# Shaping a minibinder against a cupin

The site on this cupin protein poses a mixed chemical problem. Nonpolar valine, leucine and proline side chains lie among acidic groups, largely in loops, so a binder must cover oily surface without stranding charges away from water.

Target sequence: MVHVLRAAERAPSASRTIKFEGEAYGTGISFFSVDNEPGQGPALHVHPYAETWIVKSGRARLVAGEETLDIGPNDIAVMPGNTPHKFTNIGPDRLVIICIHANGTIVQDDLE

Starting binder, a helical design of 73 residues: MSEKFKNLSEEERTKKMEKAMEKLVRTGKPSTKEEIIKYGRYQYFIAREIFGLPESIAEELYEKFLEKYLKKQ

Computed backbone of the complex, before any changes:
Amino acid sequence: MVHVLRAAERAPSASRTIKFEGEAYGTGISFFSVDNEPGQGPALHVHPYAETWIVKSGRARLVAGEETLDIGPNDIAVMPGNTPHKFTNIGPDRLVIICIHANGTIVQDDLE
Amino acid sequence: MSEKFKNLSEEERTKKMEKAMEKLVRTGKPSTKEEIIKYGRYQYFIAREIFGLPESIAEELYEKFLEKYLKKQ
């Protein structure tokens, strides 16, 4: 049986962020679909598993481990497990970024 | 430095940085010399770039981190 999570059935959210945890559907991934404004982004945090980012549009400043670098449309960034990281939309356009977690639930420790 | 820390004292920012490192160490459980040095470098970067601590303070805290965790080896 295919599972379809209909957009119309999702609760309204002040942010455009979509959260998916795949454990309940038999898949080993979770993700956030992020669509935010310039200057927005999560605080520094860490996961005990790898995370893959796909930038669909816009530009972001990535902080990861000891590195700071900018990523843009169609770039893919991989955060190994236990690497402290964050990103910020550096504008001028909206940032659309998919954040894929190598785990069926989202596990996060905030560091700031 | 993160905007939310700009009105905190250097001492307060140091305490927050130390709390963040406690979480990072607890989760990642660095055990080898190489891993402990890597986490010390994470602390230096976080101290400087996130918490805005002066270079001299970040260097001192880095050395203390290495002393604490490498002595357990």

Every outcome here comes from a predicted interface score, and the structures too are computed, not measured. Each variant is built from the working design, the best so far, and compared with it.

## 1. K4R

Q: What does K4R do in the binder's opening loop?

A: It scores level with the starting design and is not kept. K4 lies against target E112 and hydrogen-bonds to its backbone. Arginine keeps the positive charge and the E112 contact, but exchanges the hydrogen bond for contact with target A43, apparently an even trade.

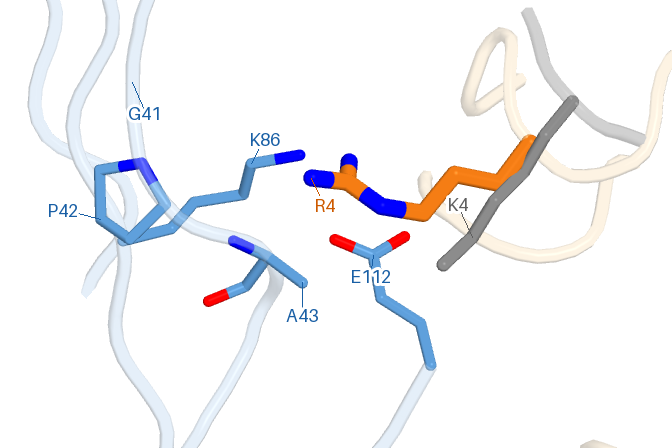
K4R near target G41, P42, A43, K86 and E112, with the old side chain gray, the new one orange and target residues blue. Throughout, dashed lines are the polar contacts of just the one model drawn; only those that persist from model to model count as bonds in the text.

## 2. S2N and F51L

Q: How does S2N in that loop fare alongside F51L in helix 2?

A: The pair is predicted to impair binding and is dropped. N2 lacks serine's hydrogen bond to target E112, and L51 loses the ring's contact with that glutamate. Binder K4's hydrogen bond and I50's packing there also disappear. A looser hold on E112 may explain the decline, though neither swap is isolated.

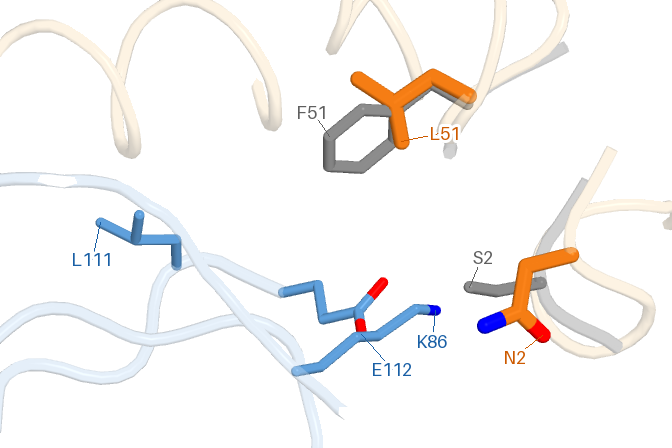
S2N and F51L with target K86, L111 and E112.

## 3. T27V

Q: What follows from T27V in helix 1?

A: The variant scores above the working design and replaces it. Threonine hydrogen-bonds to target D109, whereas valine, with a methyl in place of the hydroxyl, simply rests against it. Binder F51 also eases away from target E112. The hydroxyl's bond may not have repaid the cost of shedding water.

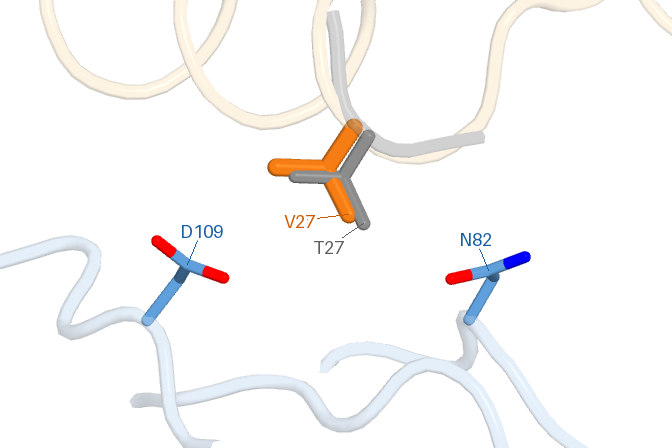
T27V beside target N82 and D109.

## 4. V27I and F51Y

Q: How do V27I and F51Y perform together?

A: They leave the score essentially unchanged, so neither is adopted. Isoleucine meets target D109 as valine does. F51 only grazes target L111 and E112, while tyrosine hydrogen-bonds to the L111 backbone and lies against E112. Binder K23 loses its packing on L111, so gains and losses may cancel.

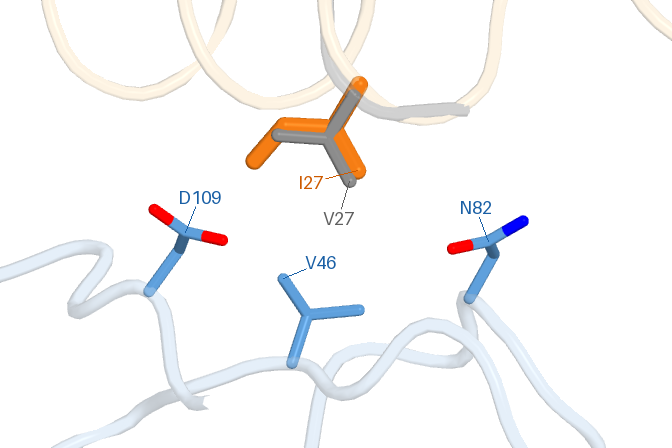
V27I with target V46, N82 and D109.

## 5. M17L

Q: What is the effect of M17L in helix 1?

A: Predicted binding hardly moves, and M17 stays. Neither nonpolar side chain keeps contact with the target. Binder V27 loses touch with target D109, at no evident cost.

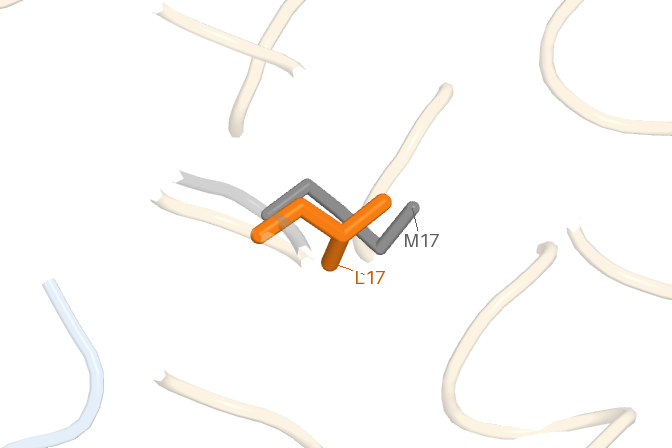
M17L, with no target residue close enough to draw.

## 6. Y42K

Q: What happens with Y42K in helix 2?

A: It scores far below the working design and is discarded. Tyrosine covers target G65 and P84, but with lysine the binder cannot be placed reliably. Glycine and proline offer a surface suited to a flat ring, which a flexible, charged chain probably cannot replace.

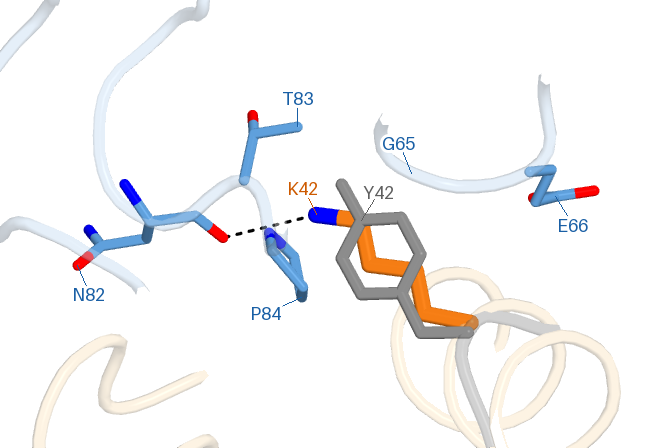
Y42K with target G65, E66, N82, T83 and P84.

## 7. R48V

Q: How does R48V in helix 2 compare?

A: The result is roughly a tie, and R48 remains. Neither arginine nor valine steadily engages the target, which may be why removing this charge matters little.

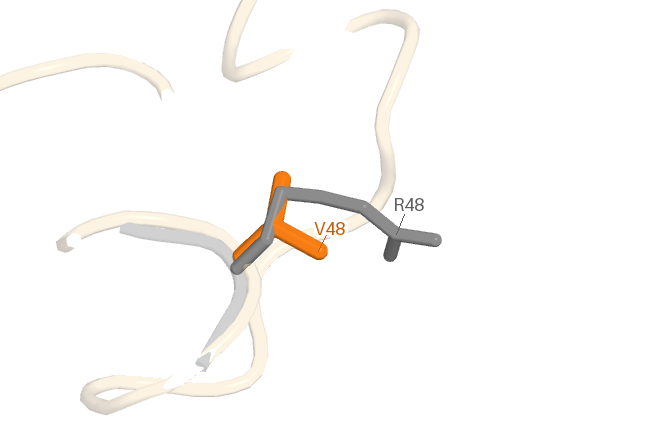
R48V, with no target residue within drawing range.

## 8. F45Y

Q: What comes of adding a hydroxyl in helix 2 through F45Y?

A: The score holds steady, so the swap is not carried forward. Both rings contact target V63, E66 and E67, and tyrosine adds hydrogen bonds to the backbone and side chain of target T68. These may merely replace bonds that the same groups would make with water.

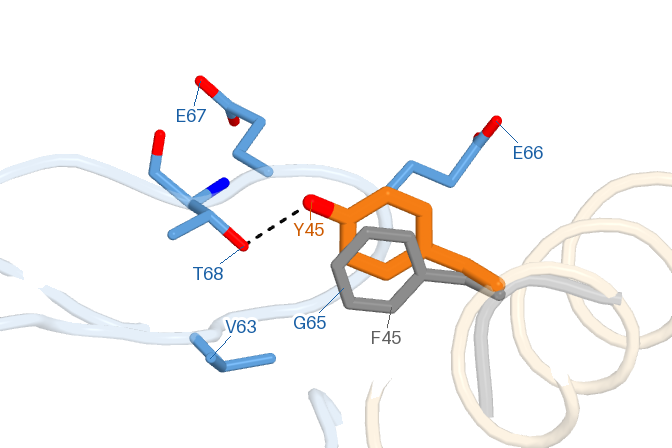
F45Y with target V63, G65, E66, E67 and T68.

## 9. E63K

Q: What does the charge reversal E63K do in the binder's third helix?

A: It is neutral by the score and is set aside. Neither side chain has a lasting target contact. Although the site is acidic, the new positive charge is probably too remote to help.

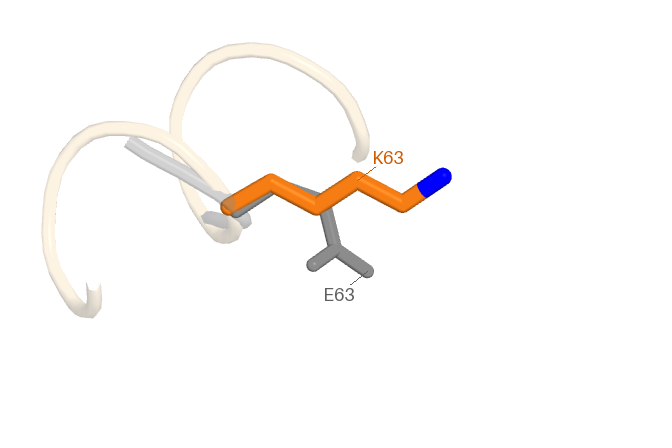
E63K, with no target residue near enough to show.

## 10. R41Y

Q: How does R41Y in helix 2 fare?

A: It is inferior by the score, and R41 is retained. Both side chains lie against target E66, and binder F51 even gains contact with target E112. Packing alone does not explain the decline, but arginine's positive charge plausibly suits E66 better than a neutral ring does.

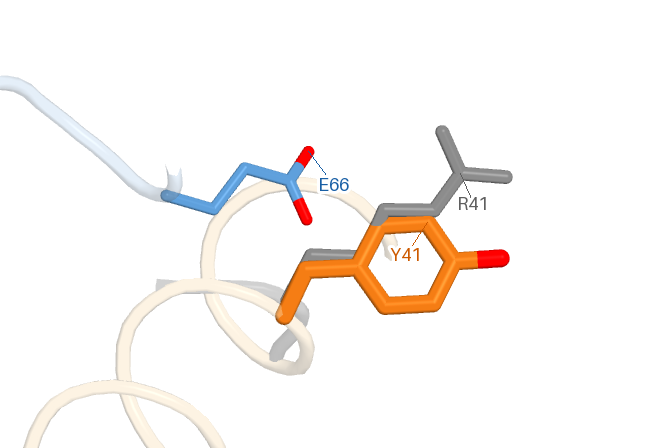
R41Y beside target E66.

## 11. K4Y and L24S

Q: What results from combining K4Y in the loop with L24S in helix 1?

A: The pair is predicted to impair binding severely and is rejected. Beforehand, K4 hydrogen-bonds to the backbone of target E112, and L24 nestles among target V46, P84 and L111. Afterward, no dependable arrangement of the complex emerges. Small, polar serine would cover that nonpolar cluster poorly, but K4Y may share the blame.

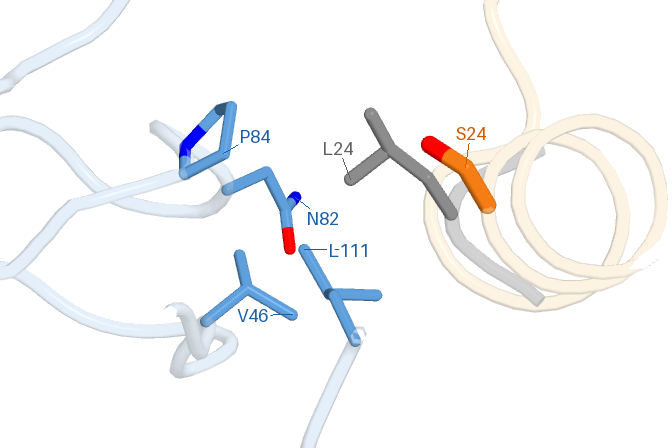
L24S laid onto the earlier design's pose, with target V46, N82, P84 and L111.

## 12. Y39K

Q: Where does Y39K in helix 2 leave the design?

A: It scores about the same, and Y39 stays. Either residue only brushes target N82. Binder V27 shifts from target D109 to V46, P48 and N82, while binder L24 loses target V46 and L111. The packing seems to be redistributed without net benefit.

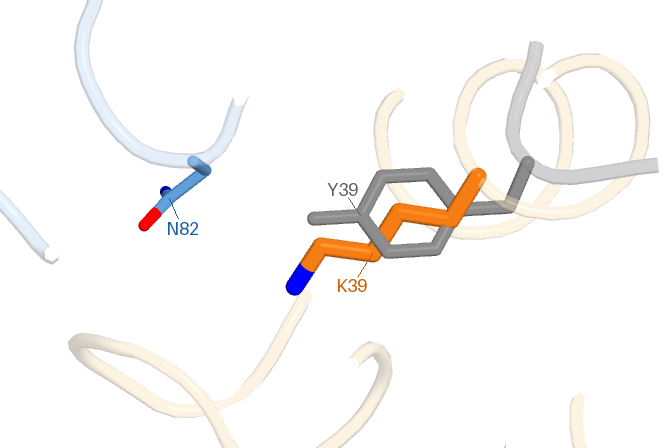
Y39K beside target N82.

## 13. I50W

Q: What does I50W bring to helix 2?

A: The variant scores below the working design and is dropped. Isoleucine skims target L44, K86 and E112, whereas tryptophan presses against them and hydrogen-bonds to E112. However, binder S2 and K4 lose their hold on E112. The bulky ring may win its contacts at the opening loop's expense.

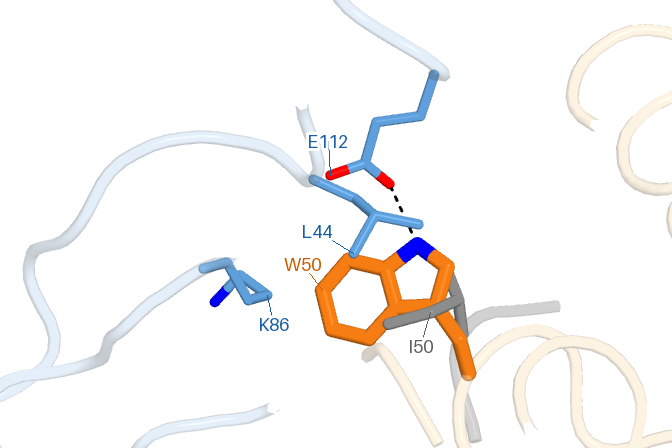
I50W with target L44, K86 and E112.

## 14. Y42W

Q: How does Y42W compare with the working design?

A: It is predicted to improve binding, and W42 joins V27 in the working design. Tryptophan keeps tyrosine's contacts with target G65 and P84 and extends to N82 and T83. Binder V27 gains target P48 and binder F51 gains target E112, though binder F45 loses target E67. Together with Y42K, this suggests that the patch rewards a broad aromatic face.

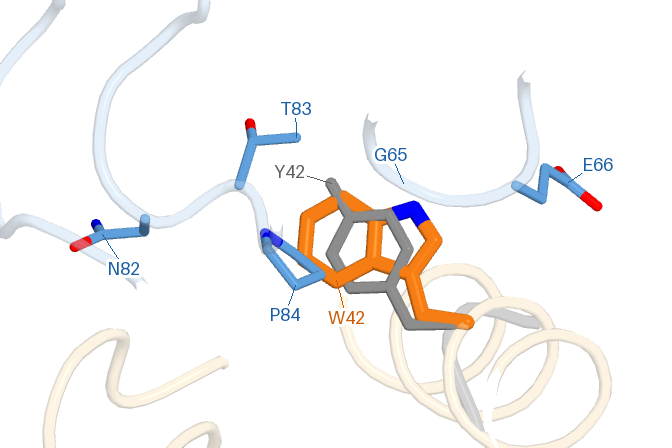
Y42W with target G65, E66, N82, T83 and P84.

## 15. V27I

Q: What does V27I do alone, with W42 in place?

A: By the score it is inferior, so V27 stays. Valine touches target P48 and D109, but isoleucine keeps only D109, and binder F51 slips off target E112. The extra carbon may disturb the fit. In variant 4, F51Y or the smaller ring at position 42 could have masked that cost.

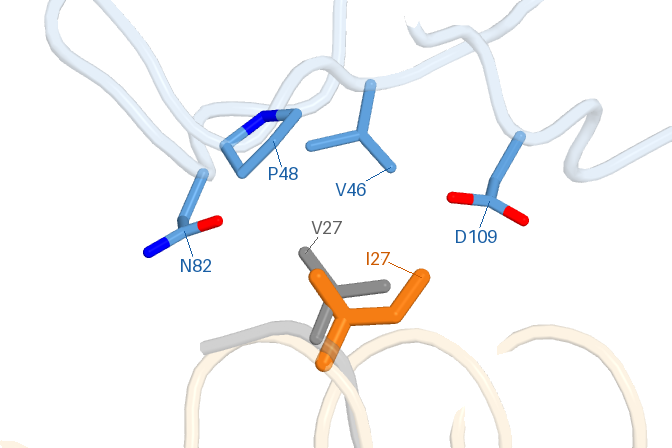
V27I with target V46, P48, N82 and D109.

## 16. K4R and F5M

Q: What happens when the neighboring loop swaps K4R and F5M are combined?

A: The variant is superior by the score, and both swaps are carried forward. R4 gives up lysine's backbone hydrogen bond to target E112 and rests against target A43 and E112, despite the like charge of target K86 nearby. M5 contacts E112 as phenylalanine did. Binder V27 gains target V46, while binder I50 leaves E112. K4R was neutral in the starting design, so flexible methionine may help the loop settle, but F5M is never tested alone.

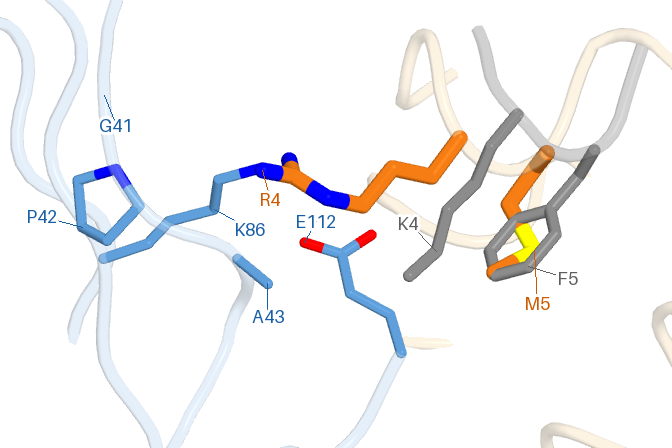
K4R and F5M with target G41, P42, A43, K86 and E112.

## 17. S2T and Y39L

Q: How do S2T in the loop and Y39L in helix 2 fare together?

A: They score below the working design, and neither is kept. Threonine preserves serine's hydrogen bond to target E112, while leucine loses tyrosine's faint contact with target N82. Binder W42 also loses N82, and binder V27 moves from target D109 to N82. This rearrangement may be the cost, but it cannot be assigned to either swap.

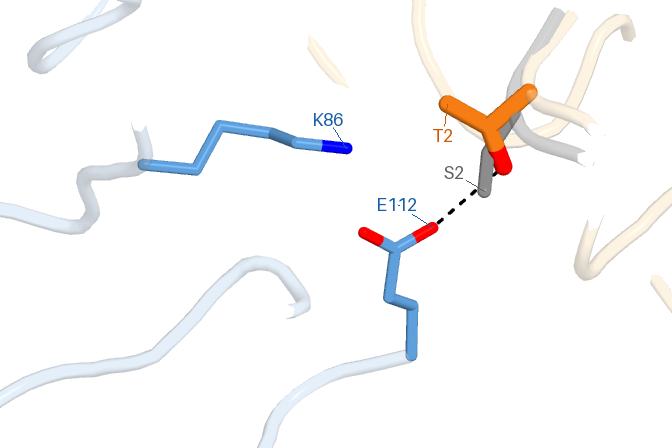
S2T with target K86 and E112.

## The resulting design

The best design is variant 16, which carries K4R, F5M, T27V and Y42W. It scores far above the start, and its interface is predicted with confidence.

Final sequence: MSERMKNLSEEERTKKMEKAMEKLVRVGKPSTKEEIIKYGRWQYFIAREIFGLPESIAEELYEKFLEKYLKKQ

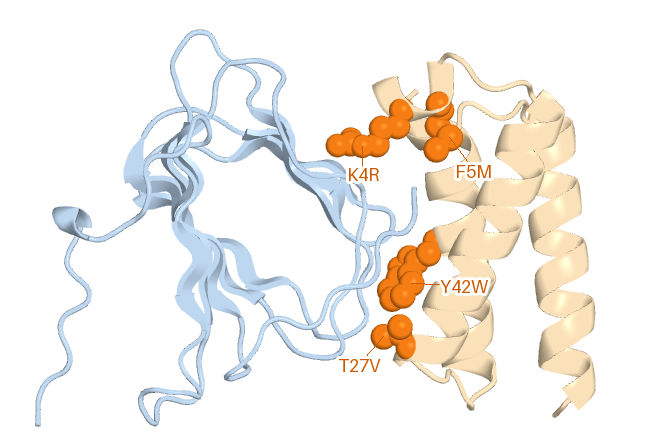
The final complex, with the target pale blue, the binder pale orange and side chains that differ from the start as orange spheres.

## What this target wants from a binder

The predictions favor a nonpolar center. Binder position 42 does best with a broad aromatic ring spanning target G65, E66 and N82 to P84. Beside it, binder L24 covers target V46 and P84, binder I46 meets target L44 and P84, and binder F45 lies on target V63 and E66. At binder position 27, compact valine is preferred to polar threonine or larger isoleucine.

Around that center, the favored design gives the target's acidic residues partners. Binder R41 and R26 form salt bridges with target E66 and D109 respectively, and binder K23 hydrogen-bonds to the backbone of target D110. Target E112 takes a hydrogen bond from binder S2 and is flanked by binder R4, M5 and F51.

The predictions argue against lysine at binder position 42, tyrosine at 41 and tryptophan at 50, and against the pairs K4Y with L24S, S2N with F51L, and S2T with Y39L. Swaps away from the interface change little, and extra hydrogen bonds do not by themselves improve predicted binding.